A phenylalanine on a short helix stood out from the rest of the site, ringed by side chains from two helices and a loop of the starting binder. It belonged to the target, a surface antigen domain-containing protein from Burkholderiales, and the binder was a three-helix miniprotein of 77 residues. Every interface described here was generated by a model, and every effect on binding was predicted from it rather than measured.

The target sequence: MKRFLTIMVLLGGVATSVQAQSNLRFLQNTPISKFKGADTELLTKALNQALDTGEDGTPVTWKNNDTGSSGSITPSKDPEGRSNCRKALVKNRHQKLYNATEAVFCKANDKWKLVSN

The starting binder: MTMEEIAERIFELIEELSDYSENPEKYLILAIYVLNALYGEDENGKPKSGFFYNDPSKEELEELLRILEEEVEEARQ

Folding the sequences together gives this model.
Amino acid sequence: MKRFLTIMVLLGGVATSVQAQSNLRFLQNTPISKFKGADTELLTKALNQALDTGEDGTPVTWKNNDTGSSGSITPSKDPEGRSNCRKALVKNRHQKLYNATEAVFCKANDKWKLVSN
Amino acid sequence: MTMEEIAERIFELIEELSDYSENPEKYLILAIYVLNALYGEDENGKPKSGFFYNDPSKEELEELLRILEEEVEEARQ
């Protein structure tokens, strides 16, 4: 029971729940907090494309005119030189909301994940 | 734990959850969701406020950490 509620809240299920308002409000008011399921699918596809086949320094973009959401992913070399990892600059936009973050992603079991280091 | 240490632990737990999952894409999105809220930058390359983009309290970070610790503990079983 707690697992389902937690996942739905954190993955964009119920952003305005009483629990989210009291304890996790800091997760709101970013572009990704406004993304609908179609937006996150586009983001995920663009991210995988950028990490799998993207040229270092060349952004892979996506856009959903129905929601006013868009973004880009610009891959670059892993700063630690790991052969299965790439750094990516992730820019997200929803209408007037904008946010840019940078993180390292590594491929394990044929799937990309964000790594803590 | 400092707030920075809590944040680092949160990402470690999300990574561990992705390792257990047959659908790691949801944890990829969760990680970016949290990354945006904590470490994002505006169009001028500046955080919205303070050290973290959305300026959480320590209590808020601790609550997210507790949720993830419970999820990881159940996934390890």

That phenylalanine, target F26, was surrounded by binder A37, L38, N54, P56, E60, L61 and L64. The binder's second helix ran across the target's helices and sheet, the loop after it lay along target Y98 to A100, and its first helix reached target K113 to S116. Each design was built on the running best, initially the starting binder, and its substitutions were carried forward only if predicted binding improved.

The L28R and L35M variant's predicted binding underperformed the running best. In the second helix, binder L28 had nestled against target L47, F105 and K113. Arginine kept only F105 of these and hydrogen-bonded to target N48, while M35 touched target T101 just as leucine had. Placing a charge in a largely nonpolar recess was the likelier cost, although neither substitution was tried alone.

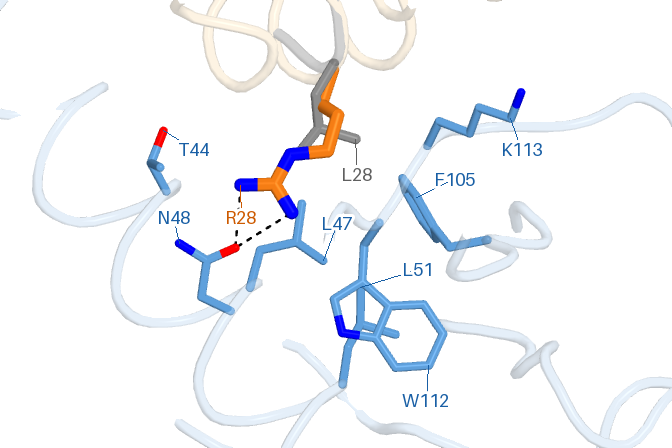
L28R near target L47, N48, F105 and K113, with the old side chain gray, the new one orange and target residues blue. Throughout, dashed lines are the polar contacts of just the one model drawn; only those that persist from model to model count as bonds in the text.

The F11L and E60Q substitutions spared predicted affinity for the target. Binder residue 11, in the first helix, moved its contact from target S116 to L114, and Q60, in the third, still lay against target F26. Glutamine has the reach of glutamate without its charge, which suggested that the charge was dispensable here.

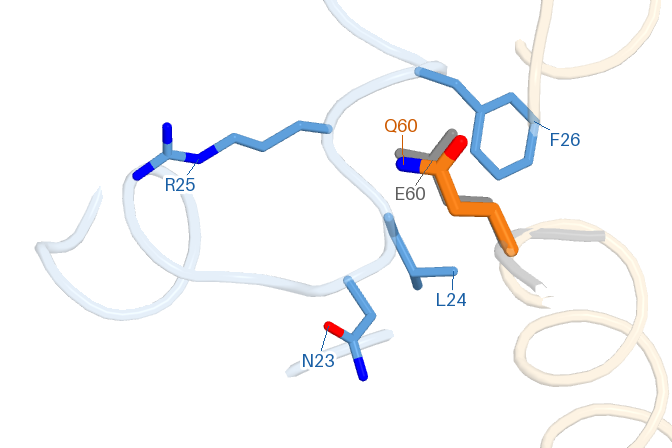
E60Q beside target N23, L24, R25 and F26.

A37N with N54L appeared to impair modelled binding severely. Binder N54, in the long loop, had hydrogen-bonded to the backbone of target F26 and Q28; leucine touched F26 and T30 but had no polar group to replace those bonds. Binder N37 meanwhile put a larger, polar side chain against target F26, L27 and T30. Either mismatch could have contributed.

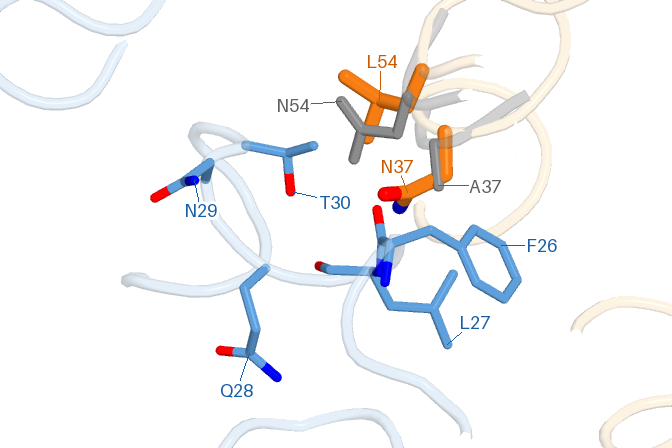
N54L and A37N along target F26 to T30.

Had F11W, Y39M and E60D been adopted, the target was predicted to be held far more weakly. Binder W11 stayed on target S116, M39 only grazed T101, and D60 touched N23 as well as F26. Nearby, binder E41 lost its backbone hydrogen bond to target N99. These modest changes did not explain so large a drop or single out one substitution.

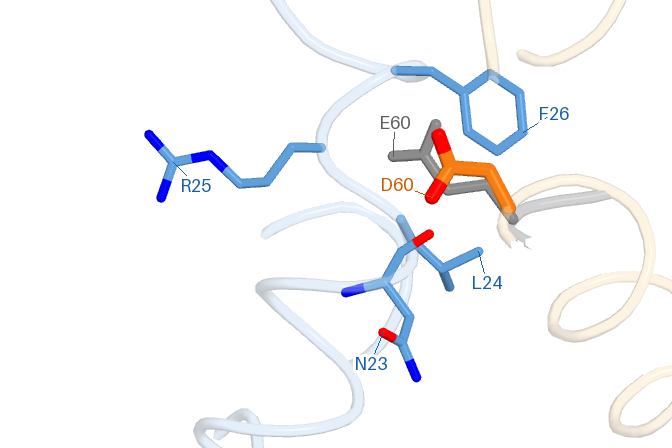
E60D beside target N23, L24, R25 and F26.

N23E with N36Q seemed to enhance computed affinity, and this design became the running best. Binder residue 23 had no lasting contact before or after. In the second helix, Q36 preserved the asparagine's hydrogen bonds to target N92, N99 and T101 and added one to the backbone of V90. Binder L28 also gained target W112 and L114, and binder I32 gained target F105. The extra methylene plausibly let the amide reach further into the sheet, though N36Q was not tested alone.

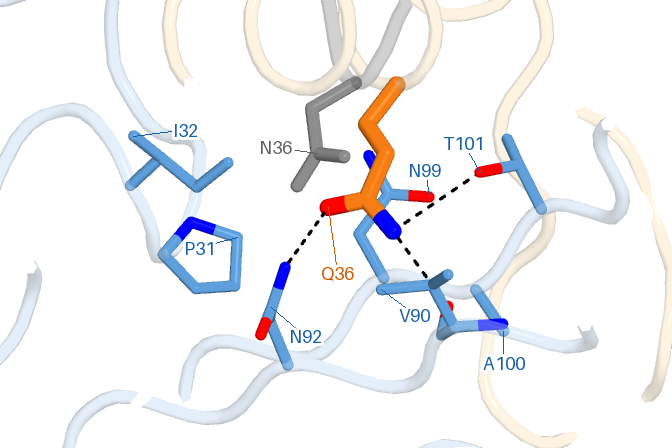
N36Q among target V90, N92, N99 and T101.

The D42S and L61F variant's modelled binding fell short of the new running best. Binder loop residue 42 only brushed target Y98 in either form, and F61 met target F26 as leucine had. The contacts left the loss unexplained, although an aromatic ring may have been too bulky for the crowded space around F26.

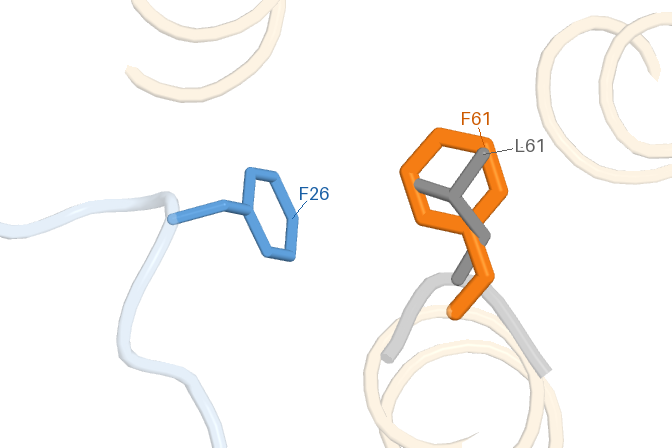
L61F next to target F26.

The L35R and E74K substitutions left predicted affinity about where it was. Binder R35 extended from target T101 to A103 and L114 and hydrogen-bonded to the backbone of E102. However, K74 in the third helix gave up a salt bridge to target R3, and binder Q36 lost its hydrogen bond to T101. The gains and losses may have cancelled, or each may have mattered little.

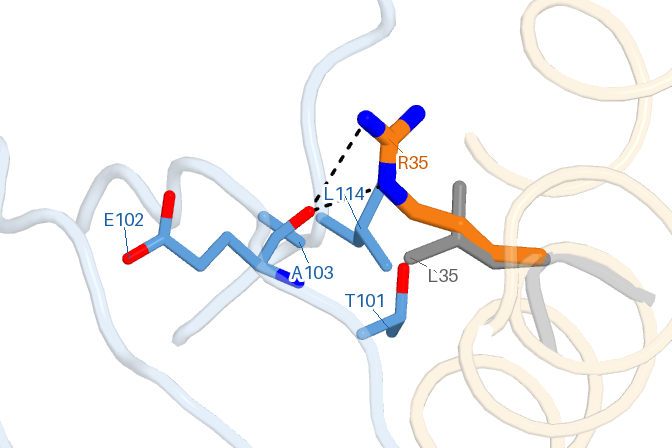
L35R over target T101, E102, A103 and L114.

L30V with N54T appeared to impair predicted binding. Binder V30 picked up a contact with target L11. T54 kept the hydrogen bond to the backbone of target F26 but lost the one to Q28, and binder E60 lost the bonds it made in the running best to the backbone of target R25 and F26. As with leucine earlier, the result suggested that asparagine's amide was especially suited to bridging this stretch of backbone.

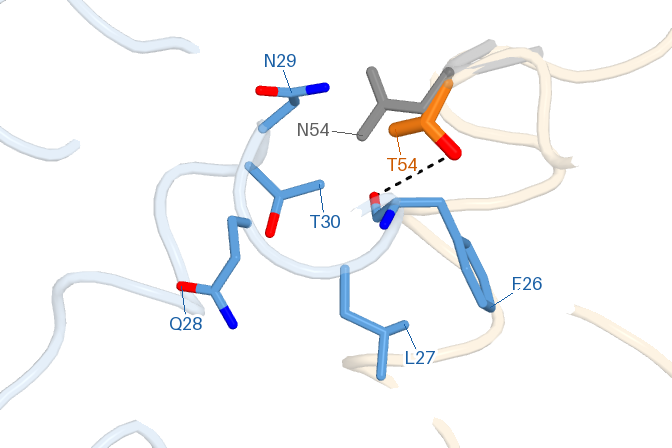
N54T along target F26, L27 and Q28.

With K26L, Y27W and E41V in place, the target was expected to be held about equally tightly. Binder L26 and W27 added packing on target R3, F4 and I7, near the amino terminus, to no net benefit. In the loop, binder V41 retained the hydrogen bonds to target N99 and A100. Those came from the binder's main chain, which probably explained why the side chain could change.

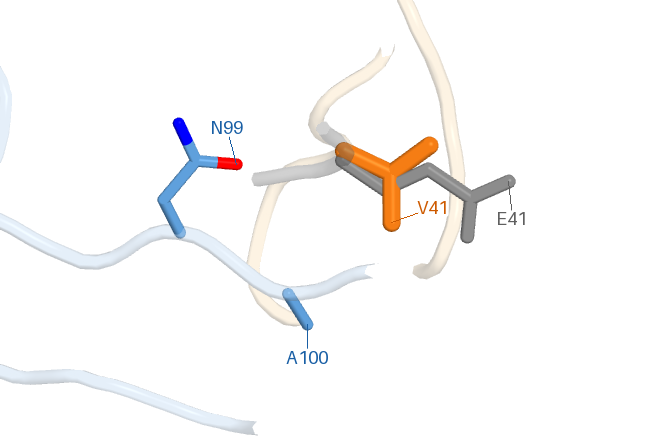
E41V beside target N99 and A100.

L35F with E71L seemed to leave computed affinity intact. Binder F35 spread from target T101 onto A103 and L114, and residue 71 in the third helix traded target T6 for I7. The contact between binder I32 and target I32 disappeared. Covering more of the sheet from position 35 again brought no evident advantage.

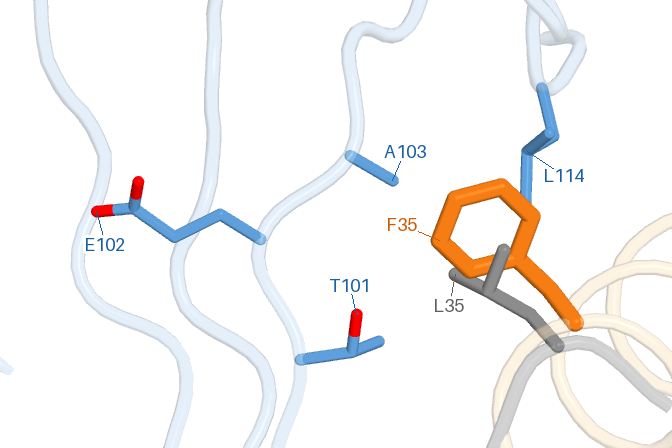
L35F over target T101, A103 and L114.

The D19Y and L38F variant was predicted to underperform the running best. Binder D19 had formed a salt bridge from the first helix to target K113. Tyrosine rested against A108 and K113 instead, and binder E15 lost its own salt bridge to that lysine. Binder F38 still touched target F26. The lost charge pairing offered the clearest explanation, but added bulk beside F26 could not be excluded.

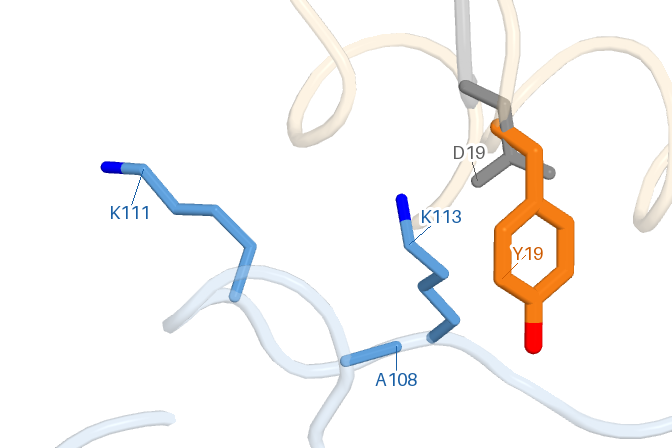
D19Y near target A108, K111 and K113.

The E12Y and L35Y substitutions spared modelled affinity. Binder residue 12, which had only skimmed target S116, now made no steady contact. Y35 covered target T101, A103 and L114 as phenylalanine had, while binder L28 slipped off L114 and binder Q36 lost its bond to T101. A large residue at position 35 seemed to exchange contacts without improving the overall fit.

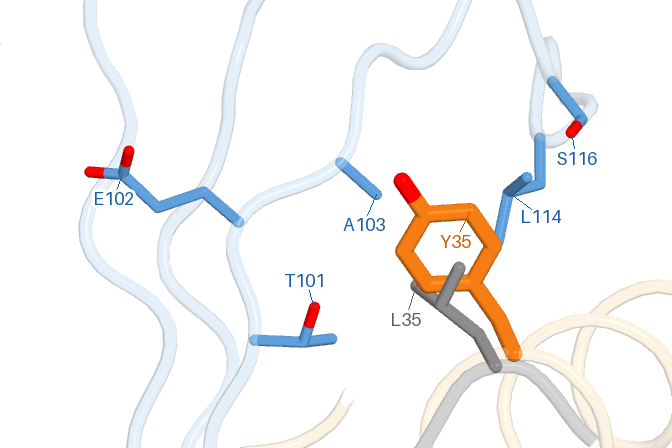
L35Y over target T101, A103, L114 and S116.

E12D with G40S appeared to weaken predicted binding. Binder D12 stayed clear of the target. At the start of the long loop, S40 touched target N99 and hydrogen-bonded to the backbone of A100, but its neighbour E41 lost the main-chain bond to N99. Glycine may have allowed a turn of the backbone that serine made less comfortable.

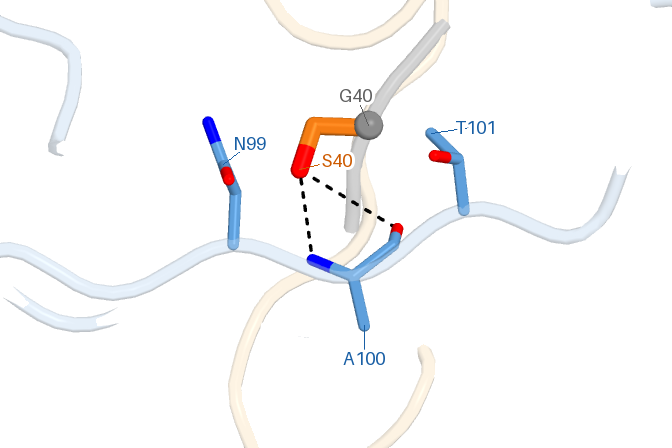
G40S beside target N99, A100 and T101.

Had E12D, Q36I and L61D been adopted, the predicted hold on the target would have been far weaker. The binder could not be placed reliably, so no new contacts could be read. Isoleucine could not have supplied the side-chain hydrogen bonds of binder Q36 to target V90, N92 and T101, and aspartate put a charge where binder L61 had met target F26. Both were plausible causes.

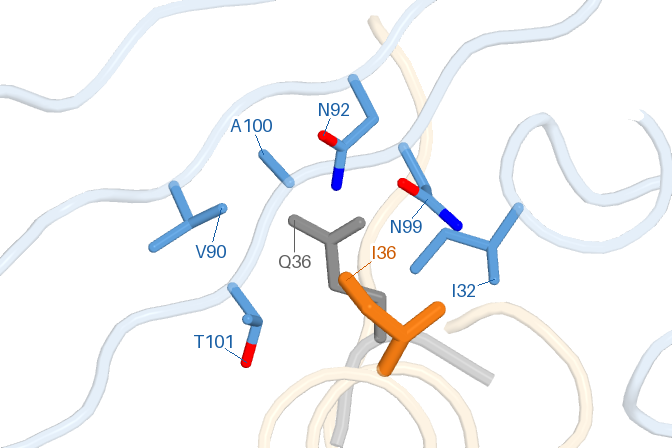
Q36I with target V90, N92, N99 and T101.

Y53S, E70H and E74Q together seemed to leave predicted affinity intact. Binder residue 53, in the loop, let go of target N99, and the third helix lost its salt bridges to target K2 and R3. That all of these could go at once suggested they were peripheral, as exposed charge pairs near a chain end often are.

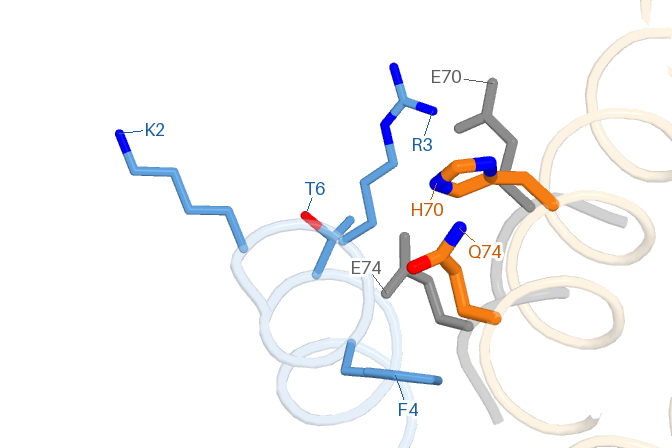
E74Q and E70H near target K2, R3, F4 and T6.

The I29R, E60W and E70Q variant's computed binding fell far below the running best, and the binder shifted on the target. Binder residue 29 left target L43 for T40. W60 spread across target N23, L24, F26 and L27 without glutamate's hydrogen bonds to the backbone, and binder L28 came away from target W112 and L114. Since losing the salt bridge to target K2 had already been tolerated, the charge at 29 or the bulk at 60 looked more responsible than Q70.

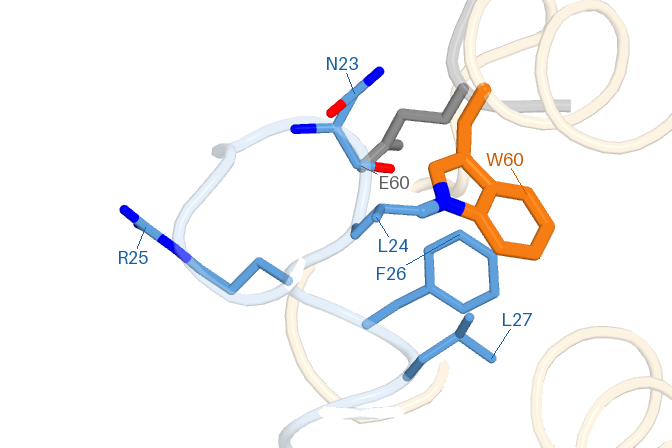
E60W against target N23, L24, F26 and L27.

The E60K, L61Y and E63D substitutions badly compromised predicted affinity. All three lay in the binder's third helix. K60 no longer hydrogen-bonded to the backbone of target R25 and F26, Y61 set a larger ring against F26, and the shorter D63 lost target L24. Binder L38 also parted from F26, suggesting that the pocket around it had been distorted.

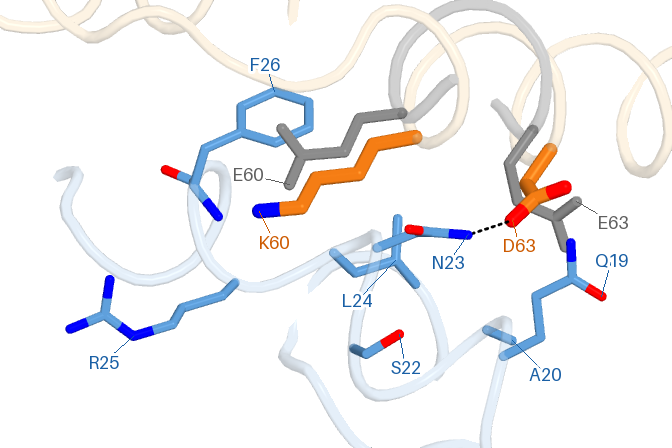
E60K and E63D near target Q19, N23, L24, R25 and F26.

Y33Q, D55E and E74K appeared to have no clear effect on modelled binding. In the second helix, binder Q33 kept tyrosine's hydrogen bond to the backbone of target L27 and its packing on target L27 and I32, and added a bond to T30. Binder E55 stayed out of contact, and K74 again lost the salt bridge to target R3. Glutamine apparently did enough of the ring's work to stand in for it.

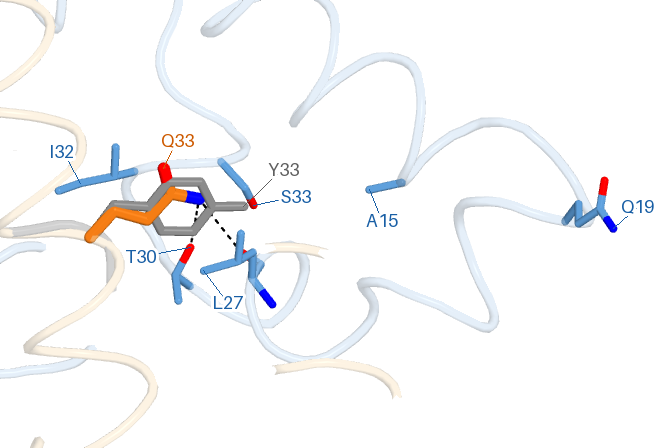
Y33Q among target L27, T30, I32 and S33.

With S18Q, E22D and L35K in place, the target was predicted to be held more tightly, and all three were kept. In the first helix, Q18 replaced a main-chain hydrogen bond to target K111 with packing on K113 and a bond to the backbone of L114. Binder E15 gained packing on target V115 and hydrogen bonds to S116. Binder D22 had no steady contact, and K35 touched T101 as leucine had. Closer engagement of the target's last strand probably outweighed binder L28 leaving W112 and L114 and binder Q36 losing its bond to T101, though no design separated the three substitutions.

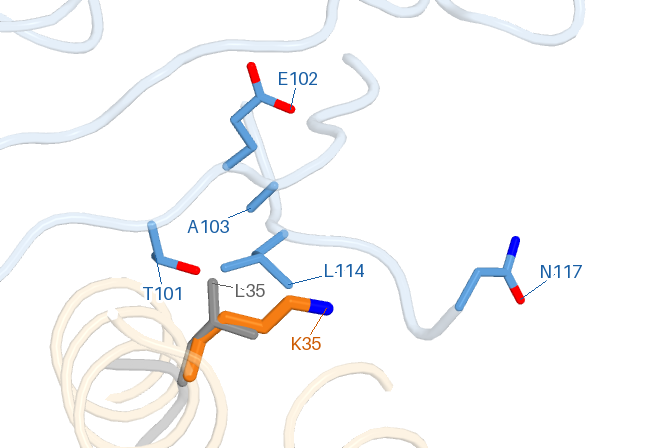
L35K near target T101, E102, A103, L114 and N117.

That design was the best overall. It carried S18Q, E22D, N23E, L35K and N36Q, had a confidently modelled interface, and was predicted to bind far better than the starting binder.

The final sequence: MTMEEIAERIFELIEELQDYSDEPEKYLILAIYVKQALYGEDENGKPKSGFFYNDPSKEELEELLRILEEEVEEARQ

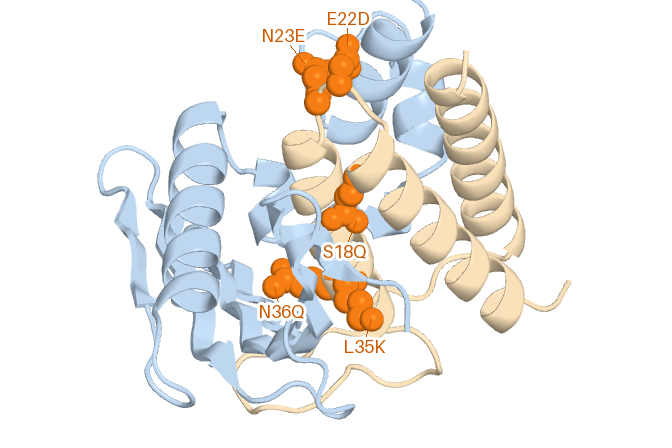
The whole final complex, with the target pale blue, the binder pale orange and side chains that differ from the start as orange spheres.

Because substitutions always came in groups, the preferences at single positions remained inferences. Around target F26, the predictions favored a close-fitting pocket of binder A37, L38 and L61, edged by N54 and E60 hydrogen-bonding to the target's backbone. Glutamine was tolerated at 60, but designs fared worse with aspartate, lysine or tryptophan there, with leucine or threonine at 54, or with an aromatic or acidic residue at 61.

On the target's sheet, the predictions favored glutamine at binder position 36 reaching target V90 and N92, glycine at 40, and the main chain of 41 paired with target N99 and A100. Along target K113 to S116, they favored acids at binder 15 and 19 with glutamine at 18. Binder 28 and 29 did best as aliphatic residues against target L43, L47 and F105. Position 35 accepted aromatic and basic side chains, 33 accepted glutamine, and contacts with the target's amino terminus seemed to count for little. The changes to avoid, by these predictions, were charge in the nonpolar patches, extra bulk around target F26, and the loss of polar groups that reached the target's backbone or its K113.